User: What is the target?

Advisor: It is RsmD, a 16S rRNA guanine methyltransferase from Aquificota. The starting antibody Fv covers a hydrophobic patch and neighboring loops rich in charged residues.

User: Here are the sequences.

Target: MKVVGGKYRGRPIKSMPKREDTKLLRPTTERVKESVFSILNNYLEGTKFLDLFAGTGSIGIEALSRGAERVVFVESDRRFCKLIRENLQKLGIPKEKYEIICDDYTKALKKLSRRGEVFDFIYADPPYEKGYYTRVVNMVKNLGLLDRDGLLILEEPKKNPFIPEDEEWLVEKRNYGTTTVSFINFHPEEE

Starting Fv: VH: QVQLQQSGPGLVKPSQTLSLTCAISGDSITSPRVGWNWIRQSPSRGLEWLGRISAFPGRRNDYALSVKSRITINPDTSKNQFSLQLNSVTPEDTAVYYCAREDRRLRHAFDIWGQGTLVTVSS VL: DIQMTQSPSSLSASVGDRVTITCRASQTVFFPLAWYQQKPGKAPKLLIYAINNLHSGVPSRFSGSGSGTDFTLTISSLQPEDFATYYCQQSNYRDTFGQGTKVEIK

Predicted starting complex, target first:
Amino acid sequence: MKVVGGKYRGRPIKSMPKREDTKLLRPTTERVKESVFSILNNYLEGTKFLDLFAGTGSIGIEALSRGAERVVFVESDRRFCKLIRENLQKLGIPKEKYEIICDDYTKALKKLSRRGEVFDFIYADPPYEKGYYTRVVNMVKNLGLLDRDGLLILEEPKKNPFIPEDEEWLVEKRNYGTTTVSFINFHPEEE
Amino acid sequence: QVQLQQSGPGLVKPSQTLSLTCAISGDSITSPRVGWNWIRQSPSRGLEWLGRISAFPGRRNDYALSVKSRITINPDTSKNQFSLQLNSVTPEDTAVYYCAREDRRLRHAFDIWGQGTLVTVSS
Amino acid sequence: DIQMTQSPSSLSASVGDRVTITCRASQTVFFPLAWYQQKPGKAPKLLIYAINNLHSGVPSRFSGSGSGTDFTLTISSLQPEDFATYYCQQSNYRDTFGQGTKVEIK
Repeated sequence: MKVVGGKYRGRPIKSMPKREDTKLLRPTTERVKESVFSILNNYLEGTKFLDLFAGTGSIGIEALSRGAERVVFVESDRRFCKLIRENLQKLGIPKEKYEIICDDYTKALKKLSRRGEVFDFIYADPPYEKGYYTRVVNMVKNLGLLDRDGLLILEEPKKNPFIPEDEEWLVEKRNYGTTTVSFINFHPEEE
Repeated sequence: QVQLQQSGPGLVKPSQTLSLTCAISGDSITSPRVGWNWIRQSPSRGLEWLGRISAFPGRRNDYALSVKSRITINPDTSKNQFSLQLNSVTPEDTAVYYCAREDRRLRHAFDIWGQGTLVTVSS
Repeated sequence: DIQMTQSPSSLSASVGDRVTITCRASQTVFFPLAWYQQKPGKAPKLLIYAINNLHSGVPSRFSGSGSGTDFTLTISSLQPEDFATYYCQQSNYRDTFGQGTKVEIK
């Protein structure tokens, strides 16, 4: 996979060997990345971005390439945490522009909340298993981690999409073959 | 140095439209980091936020419920200005009107205010 | 909408006094919580943003604290220029202000 746009356009992003890691989550395709970041457009300039379930860091690195001021990467697998750091270093991205939290996502979210962190964009591509989506949405909302005007962006399988408990939270939804991406904000227009 | 300069009439008759303009210098109305707001103040109701415009993506209510049916806030990017229109005014709309810049990095606090415009609604 | 209630509505104090003003929200307010000072005939001036951060140029005798629904502005040693009206404001959703607290000379 490669950086699709911005300052680091065309630069490669190193990934895990597939043969040795058959349980790896499917990485976000360049097509999905291109579409999501086209929707975000130049709104990334000067923003704070959370790459939750970061994997190789492809999404968070794309945000940095397109002008995000700071990206936090959350990943629980130490091999992926090392890979994220290697990718960031190879690109020459200044250390002050990123942080890597190598921990379980629930602990990371609570830590970020205790620091008073608030993000303009939060991207989450959790494992396909059932309760992750609901828990992510509830924790992000209840810990106050998403800016009033921000977007929580969920990458999910098309066949079993997440349906928010309040349907008005769904700002936009896009389908890409077997992948669906939902854009969520908790403060939609009231009647 | 960022400055907000207000203009518009200070006297409006009941049932007419209150119209004010806020001119921005030292910043851009299209800046995605900030929002542009109208707030009013009266002795009886204190400070009352009326609404905002922002270039940032996402869906939200940009108007206070008390005025939502009567208010419009429009950008004019060519003049680097934004406006307030409040329809069907009554004497209860008599107040000092402020435009203000909100900054997302200050968690939407209002860091720059216009000078204020007293608008009297009287028959 | 989140209602913000300040206490007290007014107070009398002397130069050098410690002054505490409280703001209570009708529901949880996260970090978009600010305090303003206003003098007669002037626009409000930002003092504190995000609960406890001092805005540029504001004297260190001002401080903010709180969480959830209860927030406090403290002036550690009141100065002559601090006689004014103080407002809390939340921007968690639609913005609302407290009704104000007038600090007068005793």

How should I read the outcomes?

Advisor: Structures and binding changes alike are computed, not measured. Each step is compared with the incumbent, the best design so far. Numbering runs sequentially along each chain; binder residues carry HC (heavy chain) or LC (light chain), and unlabelled residues are the target's.

User: What about HC R104K + LC S91W? The arginine salt-bridges Asp120 and packs against Asp147; the serine hydrogen-bonds to Arg148.

Advisor: The pair is predicted to be damaging. Lysine keeps the bridge but leaves Asp147, while tryptophan merely packs on Arg148. HC His108 also loses its Arg148 hydrogen bond, so weaker polar anchoring may be responsible.

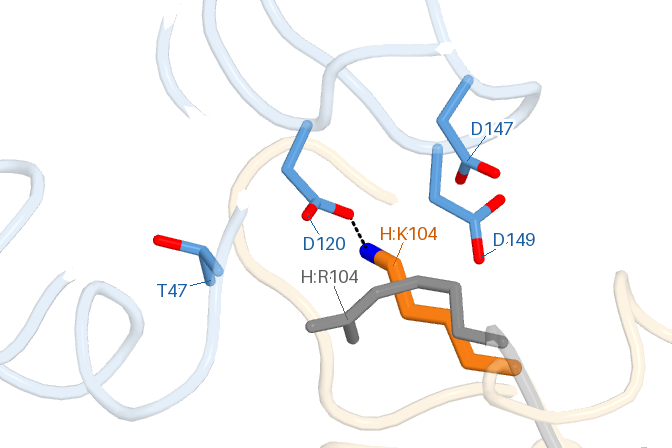
HC R104K near Asp120 and Asp147, with the old side chain gray, the new orange and target residues blue. The close-ups each come from a single predicted structure, whose polar contacts are dashed; a bond that most other predictions lack is treated as absent in the text.

User: And HC R60K + LC Y93K? The arginine grazes His187 through Glu189; the tyrosine rests on His187 and hydrogen-bonds to Pro188's backbone.

Advisor: Damaging, the prediction says. The lysines contact Glu189 and His187 respectively, but the Pro188 bond disappears. Losing an aromatic partner for His187 could matter.

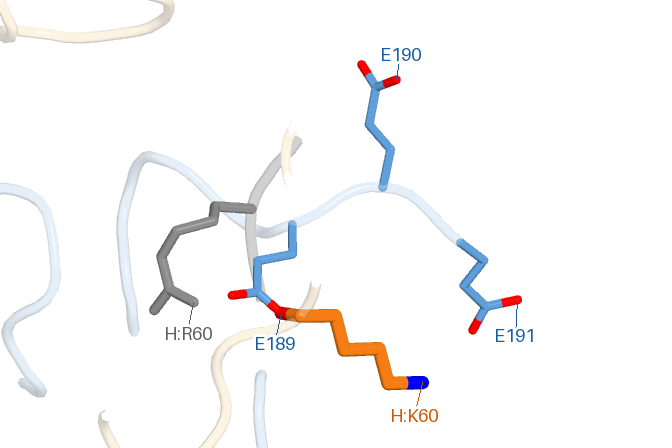
HC R60K near Glu189, with the old binder overlaid on the new pose.

User: HC P57D + LC N92T? The proline sits against Tyr43, Phe121 and Leu151; the asparagine brushes Arg148 and His187.

Advisor: This step is predicted to be damaging. Aspartate trades that packing for a backbone hydrogen bond to Tyr43, and threonine only skims Arg148. A charge probably suits this hydrophobic patch poorly.

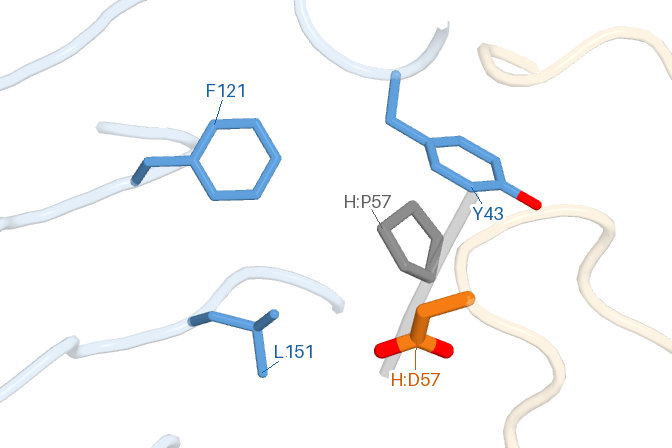
HC P57D beside Tyr43, Phe121 and Leu151.

User: HC R59K + LC F30L? The arginine hardly reaches His187; the phenylalanine covers Asn142, Leu143 and Gly144.

Advisor: Together they are predicted to be damaging. Lysine bridges to Asp149 but approaches the positive Arg148, and leucine loses most of the ring's contact. Either could outweigh the new bridge.

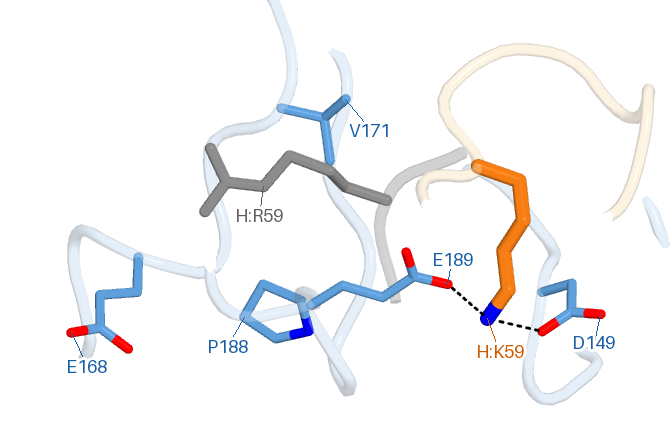
HC R59K near Asp149 and Glu189.

User: HC R52W + HC R104K? HC Arg52 lies against Arg148 despite their like charges; HC Arg104 contacts Asp120 and Asp147.

Advisor: The predicted effect is damaging. Tryptophan packs on Asp149 and lysine bridges Asp120 and Asp147, but HC His108 and LC Ser91 lose their Arg148 hydrogen bonds, perhaps offsetting the relieved repulsion.

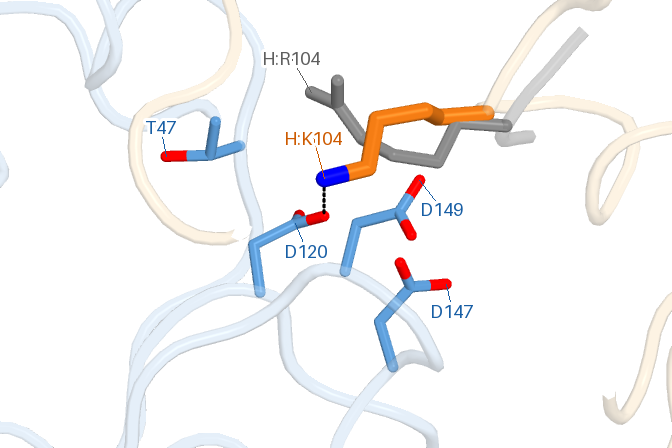
HC R104K near Asp120, Asp147 and Asp149.

User: HC F56K + LC Y93L? The phenylalanine packs against Phe121 and Asp149, the tyrosine against His187.

Advisor: This is predicted to be severely damaging. No reliable binding pose emerges, so new contacts cannot be described. Removing both rings may strip away essential packing.

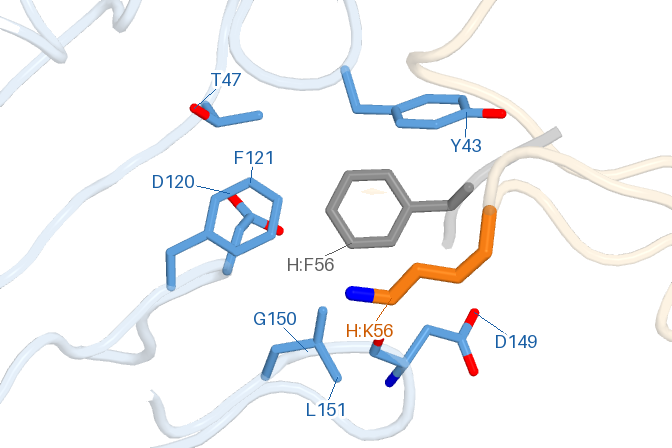
HC F56K near Tyr43, Phe121 and Asp149, with the variant overlaid on the earlier pose.

User: HC F56W + LC N92Y? These replace the same phenylalanine and the asparagine brushing Arg148 and His187.

Advisor: The pair is predicted to be advantageous and becomes the incumbent. Tryptophan adds packing on Tyr43, Thr47 and Asp120, plus a hydrogen bond to Asp149's backbone; tyrosine settles on His187. Broader rings plausibly fill space better, though their contributions cannot be separated.

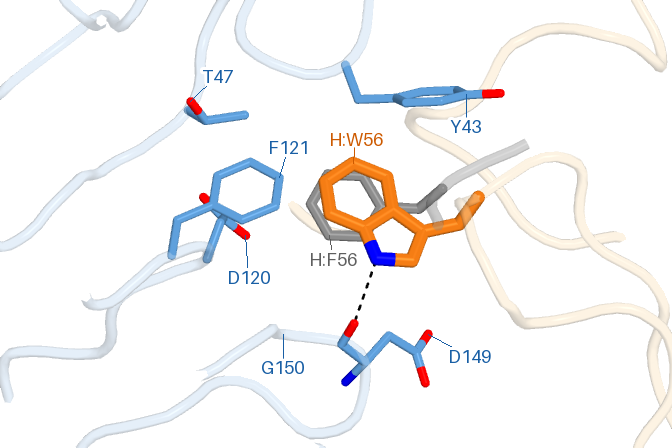
HC F56W among Tyr43, Thr47, Asp120, Phe121 and Asp149.

User: HC R104K + LC Y93L? The arginine now bridges Asp120, Asp147 and Asp149; the tyrosine still meets His187.

Advisor: It is predicted to be damaging. Leucine keeps the His187 contact, but lysine misses Asp149. Arginine's broad guanidinium may span the acidic cluster better, although this mutation never appears alone.

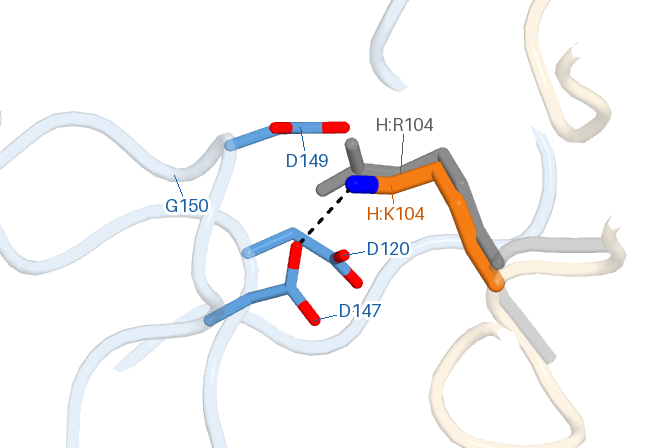
HC R104K beside Asp120, Asp147 and Asp149.

User: HC P57L + HC N61S? The proline now packs only on Tyr43; the asparagine's backbone hydrogen-bonds to Glu189.

Advisor: Predicted to be advantageous, both mutations join the incumbent. Leucine reaches Tyr43, Phe121 and Leu151, HC Gly58 gains a backbone hydrogen bond to Tyr43, and serine just brushes Glu191. Fuller hydrophobic contact is the likelier explanation.

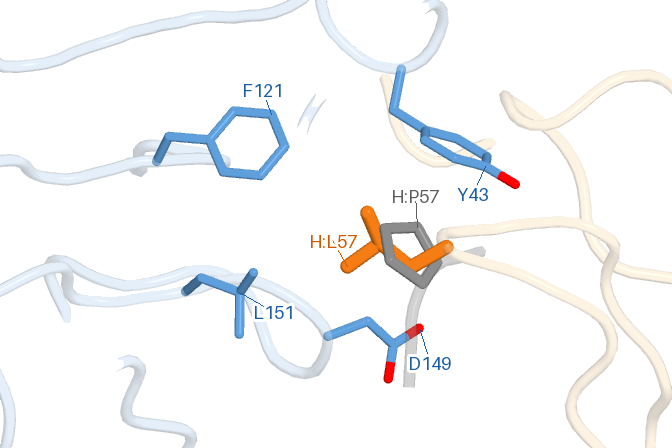
HC P57L against Tyr43, Phe121 and Leu151.

User: HC E102D + HC H108I? The glutamate bridges Arg148 near Asp149; the histidine hydrogen-bonds to Asp147 and Arg148.

Advisor: The prediction is strongly damaging. The shorter aspartate makes no stable contact, and isoleucine packs on Arg148 without hydrogen bonding. Arg148 loses two polar partners at once, which probably explains the drop.

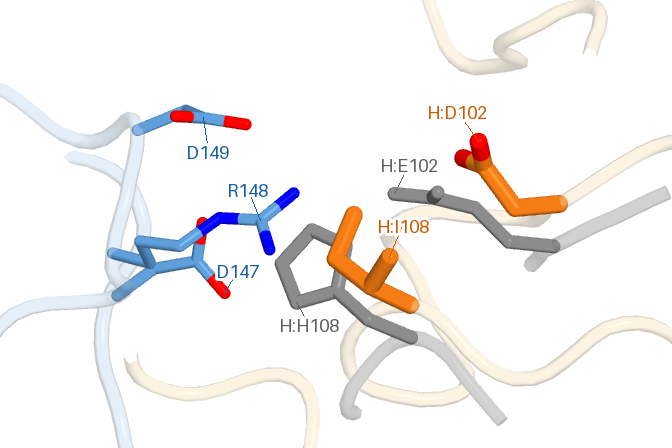
HC E102D + HC H108I near Asp147, Arg148 and Asp149.

User: HC A55F + HC E102Q? The alanine grazes Tyr43; the glutamate pairs with Arg148.

Advisor: These are predicted to be tolerated, leaving the incumbent unchanged. Phenylalanine still only grazes Tyr43. Glutamine hydrogen-bonds to Arg148 and avoids repelling Asp149, so reach and polarity may matter more than charge.

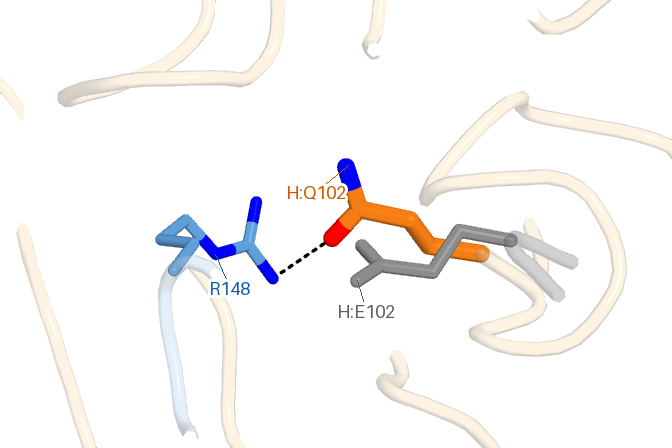
HC E102Q beside Arg148.

User: HC R52P + HC L57I? The arginine lies against Arg148, the leucine against Tyr43, Phe121 and Leu151.

Advisor: This combination is predicted to be damaging. Isoleucine adds Ile39 and Leu40, but proline has no lasting contact, and HC Pro32 and HC Gly58 lose their Tyr43 interactions. Proline may distort CDR-H2.

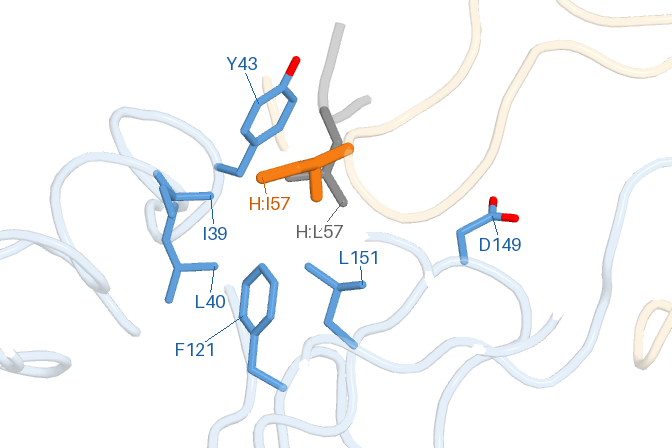
HC L57I among Ile39, Leu40, Tyr43, Phe121 and Leu151.

User: And HC R52I + HC L57I, replacing those same residues?

Advisor: That is predicted to be tolerated, and the incumbent stays. HC Ile52 skims Arg148, while HC Ile57 packs on Ile39, Tyr43 and Leu151. Only HC position 52 differs from the previous step, implicating the proline there.

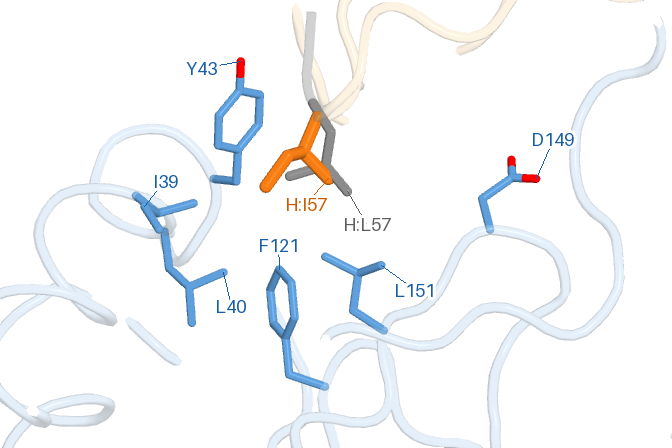
HC L57I near Ile39, Tyr43 and Leu151.

User: HC G58F + LC P32Y? The glycine's backbone hydrogen-bonds to Tyr43; the proline has no stable contact.

Advisor: The step is predicted to be advantageous, and both are carried forward. Phenylalanine covers Leu151, Val171, Glu172 and Phe183 on the target's strands. Tyrosine packs on Arg148 and hydrogen-bonds to its backbone, while HC Arg59 gains bonds to Asn185 and His187. Both rings appear to exploit unused surface.

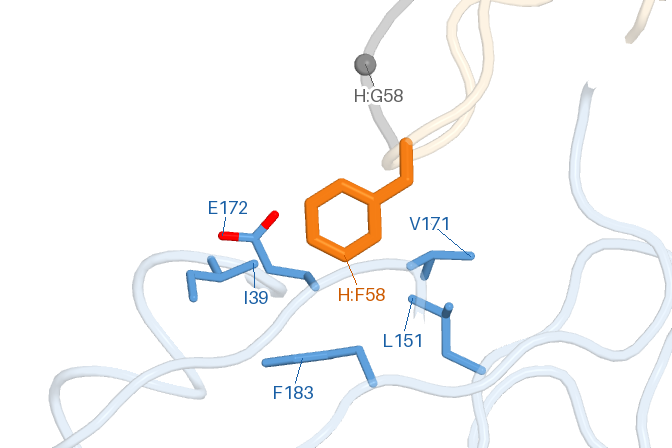
HC G58F against Leu151, Val171, Glu172 and Phe183, with the old binder overlaid on the new pose.

User: HC S61A + LC S91P? The serines now make backbone hydrogen bonds to Glu189 and Arg148 respectively.

Advisor: The pair is predicted to be tolerated, without displacing the incumbent. Both bonds survive, presumably because neither needs a serine hydroxyl.

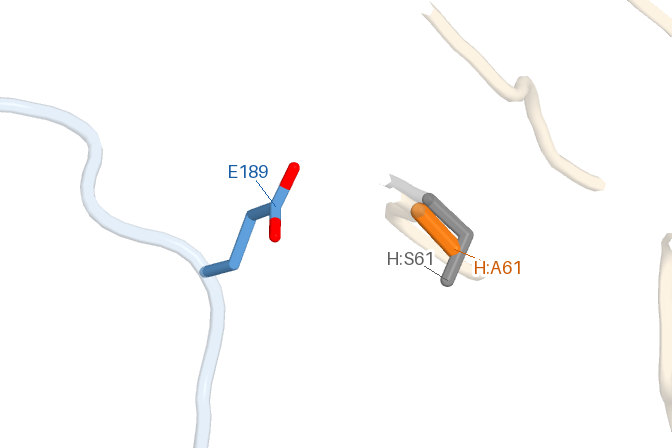
HC S61A beside Glu189.

User: HC L57N + LC Y93H? The leucine packs on Ile39, Tyr43 and Leu151, the tyrosine on His187.

Advisor: Severely damaging is the prediction. Histidine retains His187, but asparagine abandons the hydrophobic patch, barely reaching Asp149, and HC Phe58 loses Phe183. As with aspartate, a polar side chain seems ill suited here.

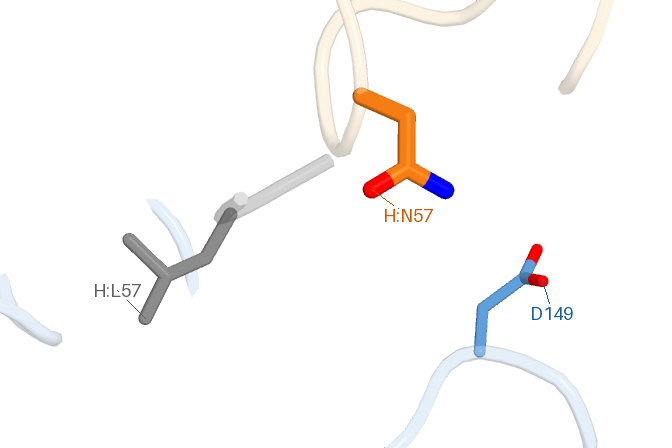
HC L57N near Asp149, with the old binder overlaid on the new pose.

User: HC A55V + LC Y92T? The alanine grazes Tyr43; the tyrosine rests on His187.

Advisor: They are predicted to be damaging. Valine still just grazes Tyr43, and threonine only skims Arg148 and His187. Since phenylalanine is tolerated at HC position 55 in another pairing, the lost tyrosine ring is the likelier cause.

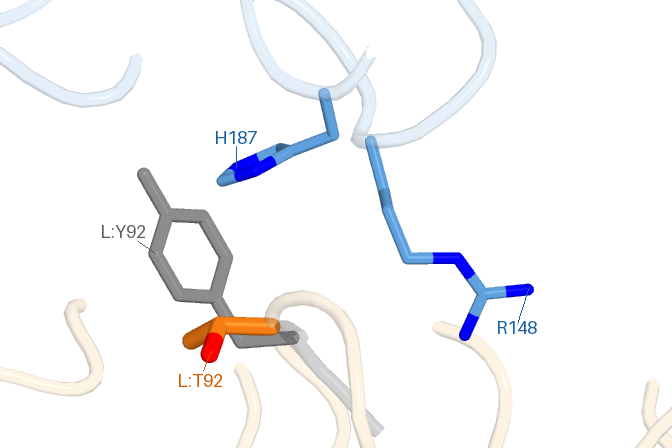
LC Y92T near Arg148 and His187.

User: Which design comes out best?

Advisor: The one carrying HC F56W + HC P57L + HC G58F + HC N61S + LC P32Y + LC N92Y. It is predicted to bind far better than the start, with a confidently modelled interface.

Final Fv: VH: QVQLQQSGPGLVKPSQTLSLTCAISGDSITSPRVGWNWIRQSPSRGLEWLGRISAWLFRRSDYALSVKSRITINPDTSKNQFSLQLNSVTPEDTAVYYCAREDRRLRHAFDIWGQGTLVTVSS VL: DIQMTQSPSSLSASVGDRVTITCRASQTVFFYLAWYQQKPGKAPKLLIYAINNLHSGVPSRFSGSGSGTDFTLTISSLQPEDFATYYCQQSYYRDTFGQGTKVEIK

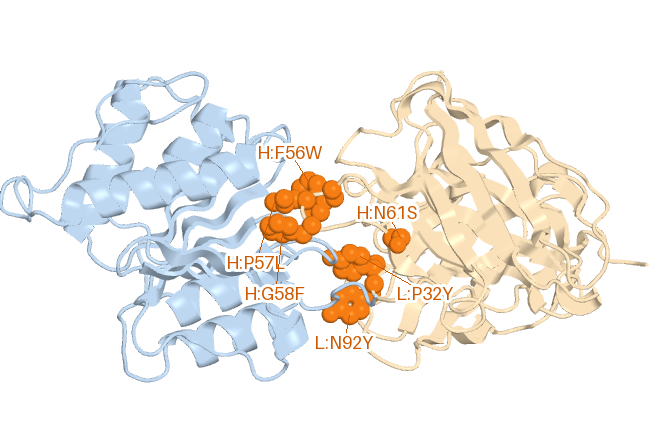
The final complex, with the target pale blue, the binder pale orange and side chains differing from the start as orange spheres.

User: So what does this target want?

Advisor: The predictions favor large hydrophobic side chains in CDR-H2: HC Trp56 on Tyr43 and Phe121, leucine or isoleucine at HC position 57 against Ile39 and Leu151, and HC Phe58 over Val171 and Phe183. They also favor LC Tyr32 on Arg148, LC Tyr92 and LC Tyr93 on His187, and LC Phe30 near Leu143.

The charged surface is best matched by HC Arg104 at Asp120 and Asp147, with HC His108 and glutamate or glutamine at HC position 102 engaging Arg148. Because mutations come in pairs, individual preferences remain inferences. The predictions argue against charged or polar replacements at HC positions 56 and 57, proline at HC position 52, shrinking the aromatic contacts, and stripping Arg148 of its polar partners.